# Side-chain swaps in a minibinder against a ferritin-like protein

The target is a ferritin-like diiron domain-containing protein from an Actinomycetota bacterium.

Target sequence: MQTQEIIDLLNKDRANELIAILQYMNHHYRVTGENFTALQDMFKELGIVEMRHAEKLAERISLLGGEPVSRTDALKETTNLTVQDPSQPNQMVEANLDYERMAINDYTDHIKMIGSNDPVTTRILEDILAEEEEHANNLQSWLGTDENAFELRAAG

Starting binder sequence: MSAKERKEQEEAKVLFEKLFKKYDKDKSGTISQDEAKALYKELAKRSPRVTEKEGEIMLIVATLQVSIINPGISDDDAGVKQETLMFIL

Computed backbone of the complex, before any changes:
């Protein structure tokens, strides 16, 4: 596997991370009220973790001689993901869970493709993948909480 | 979050607000990207809550937010909002 091919995979991962950050940040500010304090905090915490992922990917891309995606034009050319902005808190959680599951699938595939060709990059992606699985679990767990149950009853 | 961490977070927010007012002379709630970079550099010297590196990634995110919401505004022309820059505090 050529180094440029590895850089391209990492930049796709970074582009998706940047979209995920924007989505978590938007949802953090849009979910308001004392009944959603835990959800509001979770979106901020997850958004900050995704910033660390984007930075780790940028550092690795640069070390490999690539250019990390950081600008809007390159972002739009690199990923088809867009910020999802539904109106209801449970829909926000589901939108973020969908993106976490896509990230899990993508990191899993990239780890298999890169493998022993670049063990350092593989280790970085494995560490990120473990955190994305934690994110998916946290979002899934919120759907079974009293906070989500309160939201569903108010909507019903 | 411990009592110590909560105090440090509050002190960082107060310092950030003071520094932001220094650059936001027209009280628009936005500053230039160069001003935001200078702000984070000063903040990182006085607060353990934010490193200069963390400020740099936050500035990239804040700029992307403006350009994505306003497609006619290039990344280079994007002014950045106080609320967005405070997200990492």

Every structure and change in binding described here is computed rather than measured.

1. What follows from swapping the binder's Y to F at position 40 and I to V at position 88? Y40, in helix 2, has no lasting target contact; loop residue I88 rests against target M51. Prediction: The modelled interface deteriorates sharply, leaving no reliable pose, so the starting design remains the parent sequence. Either swap could be responsible.

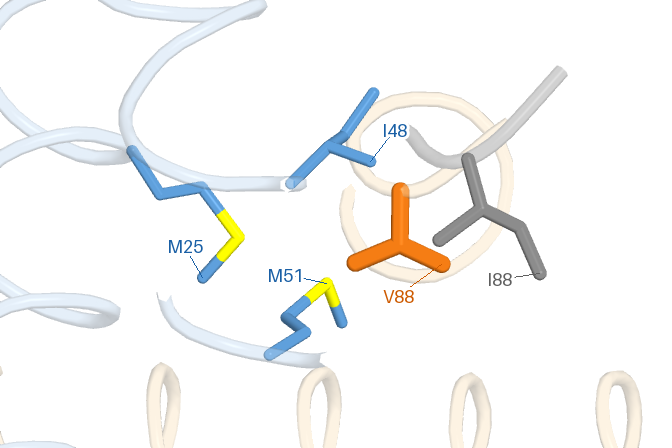
I to V at position 88 near target M25, I48 and M51, with the old side chain gray, the new orange and target residues blue. Each close-up shows one of several predicted models, with close polar atoms joined by dashes; the discussion ignores those that don't recur across predictions.

2. What about L to H at position 64 with D to E at position 76? L64, in helix 3, touches target L18, R71, T72 and L75; loop residue D76 forms a salt bridge with target R71. Prediction: Computed affinity falls steeply, and the binder's placement becomes uncertain. Histidine may be too polar for this leucine patch, or glutamate too long for the bridge.

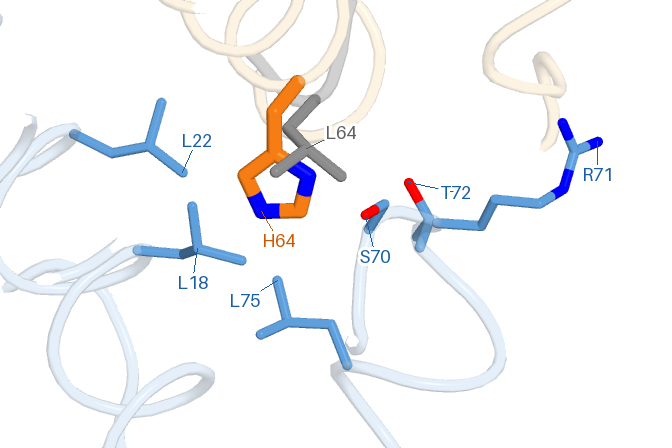
L to H at position 64, beside target L18, R71, T72 and L75.

3. How does D to S at position 75 fare with F to N at position 87? Loop residue D75 touches target R71 and hydrogen-bonds to target T72. F87, in helix 4, nestles among target M25, H28, Y29, K44, I48 and M51. Prediction: The modelled interface deteriorates greatly, with no dependable arrangement. Serine may miss the hydrogen bonds, and small, polar asparagine probably cannot replace the ring.

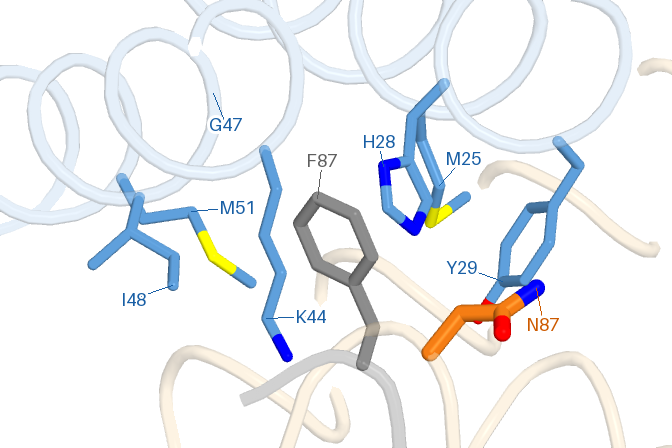
F to N at position 87, among target M25, H28, Y29 and K44.

4. What comes of D to A at position 34, in helix 2, and R to F at position 49, in a loop? Neither original residue contacts the target consistently. Prediction: Computed affinity rises, and this variant becomes the parent sequence. The new residues also lack steady contacts, but binder I57, I60 and L64 gain target E55, L18 and L22, respectively. Binder V61 loses target M25, and L64 loses target L18 and R71. The benefit may be indirect; the contacts do not explain it.

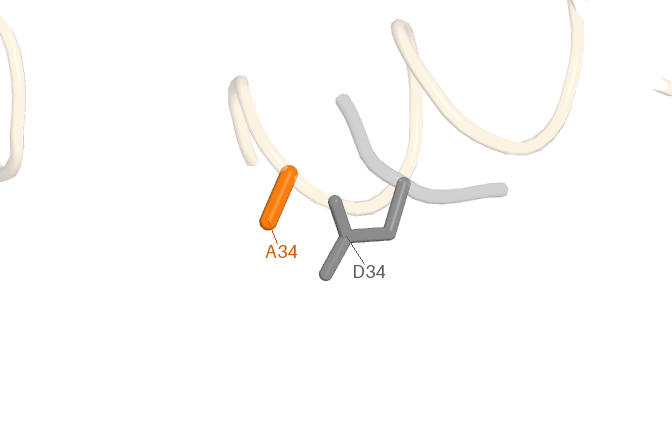
D to A at position 34, with no target residue near enough to draw.

5. What happens with M to E at position 58 and T to S at position 84? M58, in helix 3, meets target M51; T84, in helix 4, meets target M25. Prediction: Expected affinity falls a long way, and no trustworthy pose emerges. A charge beside one methionine and a lost methyl beside the other could both weaken nonpolar packing.

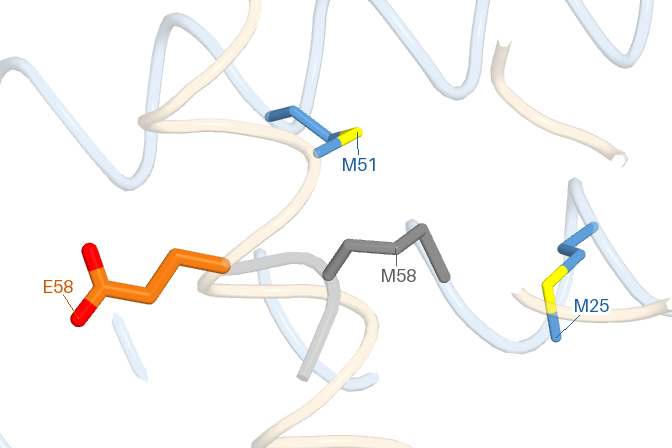
M to E at position 58, near target M25 and M51.

6. How does the binder respond to D to W at position 75 and F to M at position 87? D75 holds target R71 and T72, while F87 sits between target M25, H28, Y29, K44 and I48. Prediction: The modelled interface deteriorates severely, and docking is unresolved. Bulky tryptophan probably disrupts the hydrogen bonding, and flexible methionine may be a poor substitute for a flat ring.

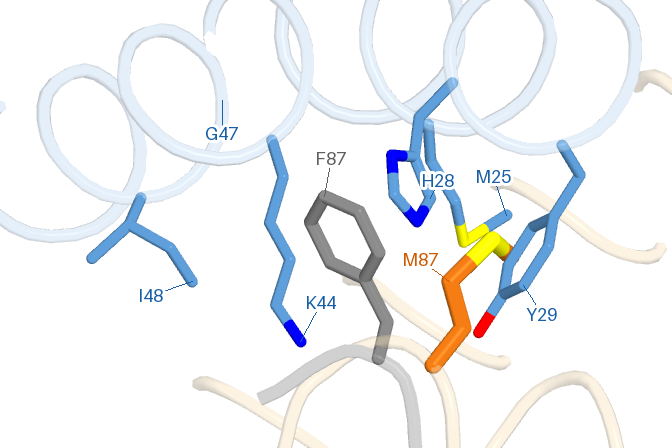
F to M at position 87, among target M25, H28, Y29 and I48.

7. What results from K to R at position 53 and M to V at position 58? In helix 3, K53 lies against target E55 and M58 against target M51. Prediction: There is a large fall in computed affinity, with no settled pose. Valine may be too short or suit the helix poorly, while arginine keeps the charge but alters the shape.

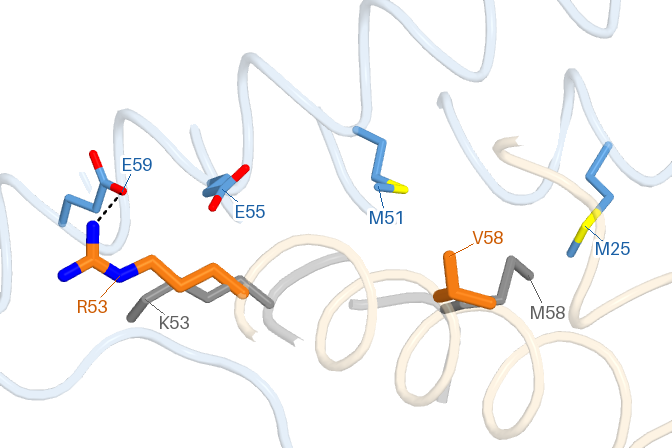
K to R at position 53 and M to V at position 58, with target M25, M51, E55 and E59.

8. What about K to E at position 53 with F to Q at position 87? K53 touches target E55, and F87 occupies the pocket around target M25 and Y29. Prediction: The modelled interface deteriorates greatly. The binder shifts, and Q87 retains only target Y29. E53 meets target I48 and M51 and pairs with target R52, while binder E54 pairs with target K44. These salt bridges apparently cannot offset the lost packing, which includes binder M58 against target M51.

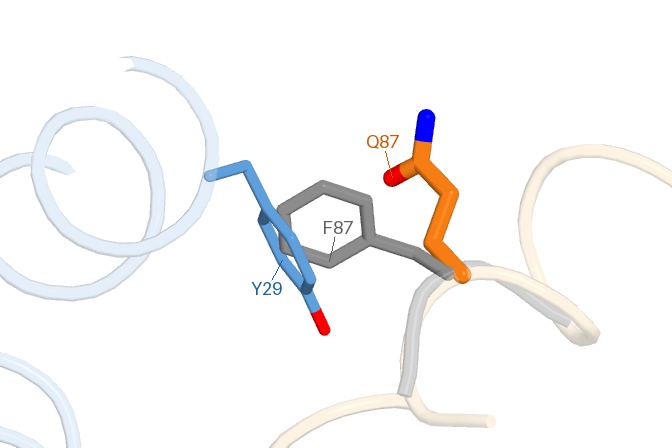
F to Q at position 87, beside target Y29.

9. How does S to A at position 67 fare with F to I at position 87? S67, in helix 3, touches target T72 and hydrogen-bonds to target K76; F87 reaches from target M25 across to I48. Prediction: Expected affinity falls sharply. A67 keeps its packing but loses the hydrogen bond, I87 reaches only target M25 and Y29, and binder T84, I88 and L89 lose contacts. Hydrophobicity alone may be insufficient at position 87, though the missing bond could also matter.

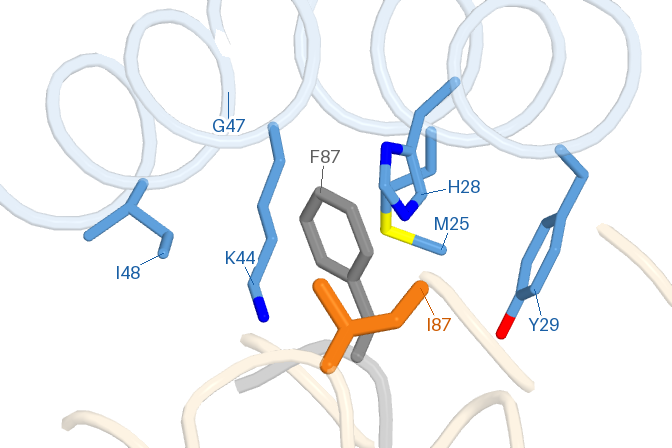
F to I at position 87, with target M25, H28, Y29, K44 and I48.

10. What follows Q to E at position 65 and D to I at position 75? Q65, in helix 3, leans on target L22; D75 hydrogen-bonds to target T72, including its backbone. Prediction: The modelled interface deteriorates severely, and the binder cannot be placed reliably. Isoleucine's side chain cannot hydrogen-bond, and a charge beside leucine may add a penalty.

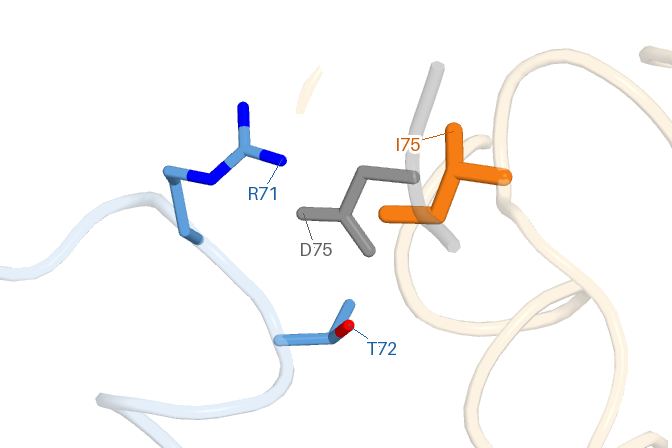
D to I at position 75, beside target R71 and T72.

11. What happens with K to E at position 53 and E to N at position 83? K53 contacts target E55; E83, in helix 4, has a backbone hydrogen bond with target Y29. Prediction: Computed affinity falls far below that of the parent sequence, without a clear pose. Target E55 and E59 may repel the new glutamate in the original arrangement, and asparagine may weaken helix 4.

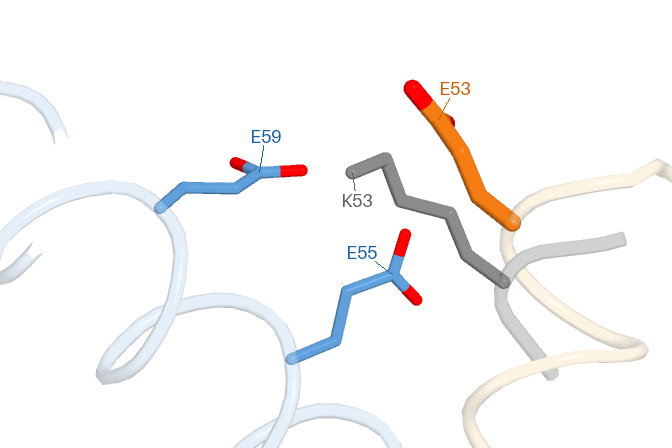
K to E at position 53, near target E55 and E59.

12. What comes of E to F at position 83 and M to I at position 86? E83 makes its backbone bond with target Y29, which M86, also in helix 4, only grazes. Prediction: The modelled interface deteriorates steeply, leaving the placement in doubt. These contacts explain little, since a backbone bond need not depend on the side chain.

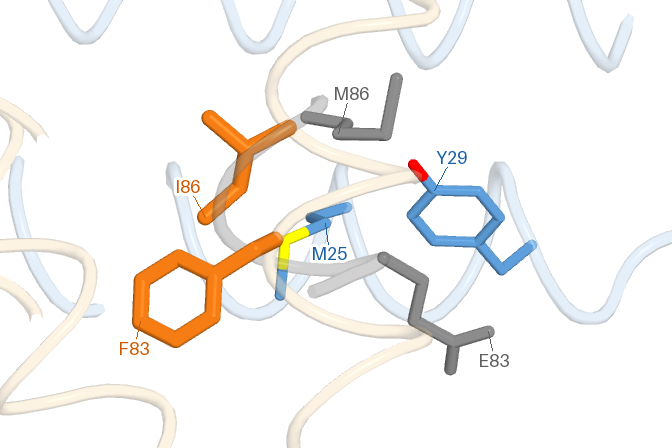
E to F at position 83 and M to I at position 86, near target M25 and Y29.

13. How does the binder respond to Q to S at position 65 and D to I at position 76? Q65 touches target L22, and D76 pairs with target R71. Prediction: Expected affinity falls heavily, and no convincing complex forms. Isoleucine cannot keep the salt bridge, and serine may be too short to reach the leucine.

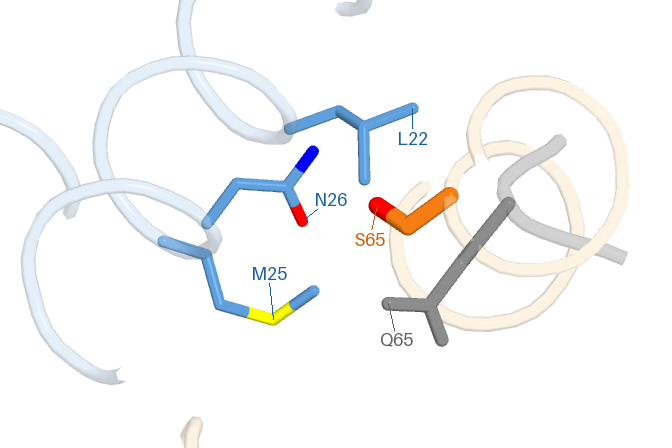
Q to S at position 65, with target L22, M25 and N26.

14. What results from I to L at position 68 and T to D at position 84? I68, in helix 3, brushes target L22 and V83; T84 rests on target M25. Prediction: Computed affinity is essentially unchanged, and the parent sequence is retained. L68 packs more fully against both neighbors, while D84 keeps target M25 and hydrogen-bonds to target Y29. Binder F87 and I88 lose target I48, perhaps cancelling the gains.

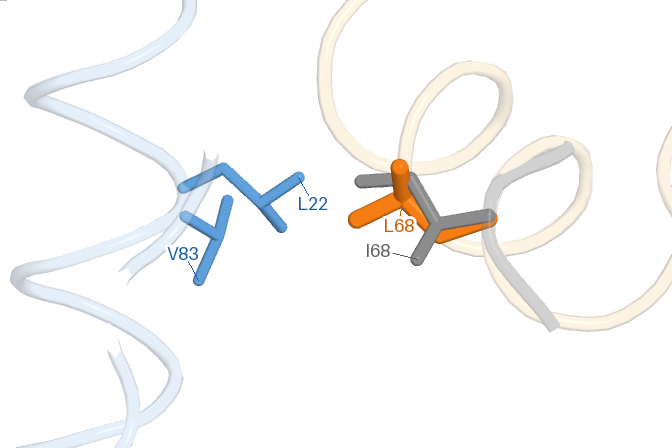
I to L at position 68, beside target L22 and V83.

15. What about E to K at position 54 with D to S at position 75? E54, in helix 3, skims target M51; D75 engages target R71 and T72. Prediction: The modelled interface deteriorates greatly, with no dependable pose. Variant 3 shares this serine, which casts suspicion on losing D75, although neither variant isolates that swap.

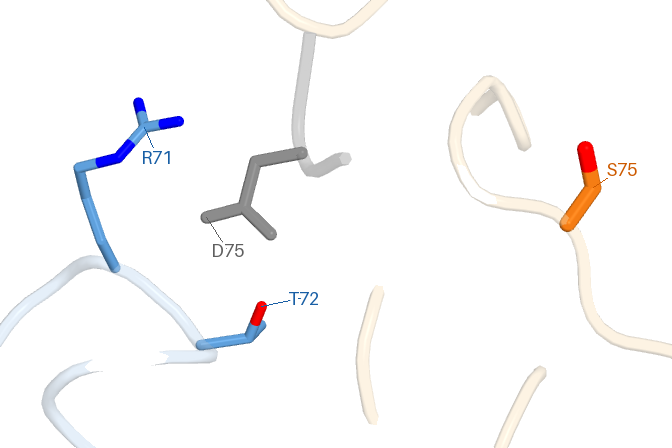
D to S at position 75, beside target R71 and T72.

16. What happens with E to R at position 54 and I to V at position 88? E54 scarcely reaches target M51, while I88 contacts target I48 and M51. Prediction: The modelled interface improves, and both swaps enter the parent sequence. R54 lies along target M51 and forms a salt bridge with target E55, despite the like charge of target R52 nearby. V88 keeps target M51, and binder K53 leaves target E55. The new bridge plausibly helps, but its effect cannot be separated from valine's.

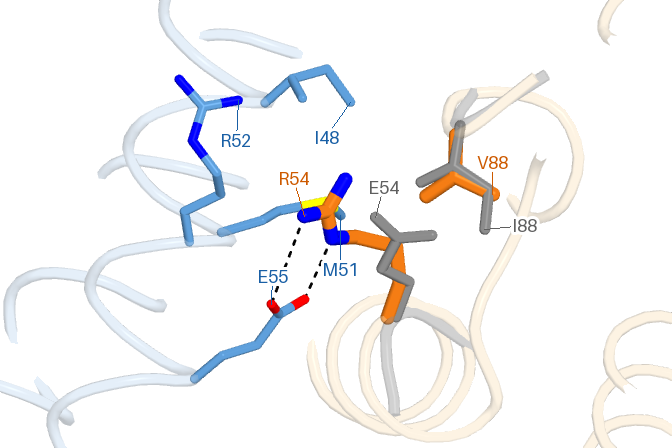
E to R at position 54 and I to V at position 88, with target I48, M51, R52 and E55.

17. How does V to G at position 61 fare with F to L at position 87? V61, in helix 3, covers target I21 and L22; F87 contacts target M25, H28, Y29, K44, G47 and I48. Prediction: Expected affinity falls sharply, and docking becomes uncertain. Glycine removes a side chain and may loosen the helix, while leucine probably underfills the pocket.

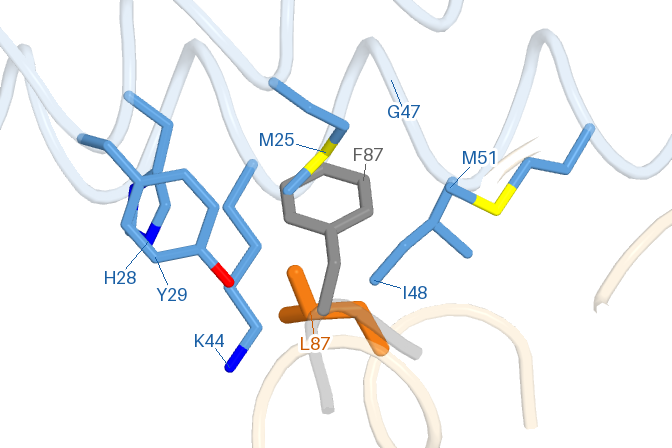
F to L at position 87, among target M25, H28, Y29, K44 and I48.

18. What follows R to E at position 54 and E to K at position 83? R54 touches target M51 and pairs with target E55; E83 has packing and a backbone bond with target Y29. Prediction: The modelled interface deteriorates severely, leaving no credible pose. Glutamate probably turns attraction to target E55 into repulsion, though the other charge reversal may contribute.

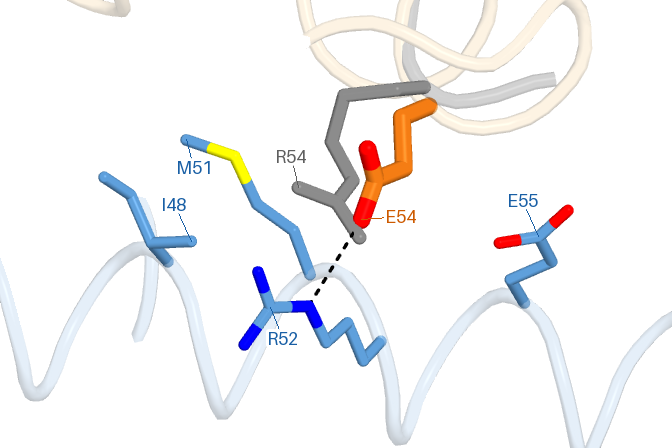
R to E at position 54, near target I48, M51, R52 and E55.

The best design by prediction is variant 16. It carries D to A at position 34, R to F at position 49, E to R at position 54 and I to V at position 88.

Final binder sequence: MSAKERKEQEEAKVLFEKLFKKYDKDKSGTISQAEAKALYKELAKRSPFVTEKRGEIMLIVATLQVSIINPGISDDDAGVKQETLMFVL

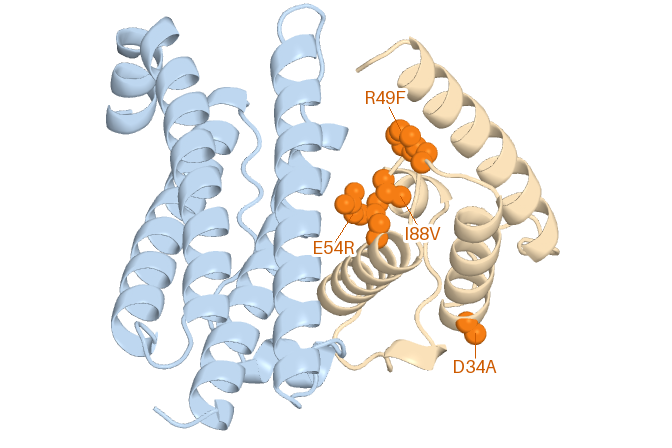
The final complex, with the target pale blue, the binder pale orange and side chains that differ from the start as orange spheres.

The predictions favor a nonpolar face on helix 3, where binder I57, M58, I60, V61 and L64 cover target L18, I21, L22 and M51. They also favor phenylalanine at position 87, in the pocket around target M25, H28, Y29 and K44. Polar contacts flank this packing: aspartates at positions 75 and 76 engage the target's R71 and T72 loop, and arginine at position 54 complements target E55. Position 88 can take isoleucine or, alongside R54, valine.

Because every variant pairs two swaps, lessons about single positions remain inferences. The most consistent warning is against replacing binder F87 or D75, since predicted affinity falls steeply whenever either changes. The predictions also discourage shrinking the nonpolar residues of helix 3 or making them polar, placing acids opposite target E55, and replacing binder Q65, D76 or E83.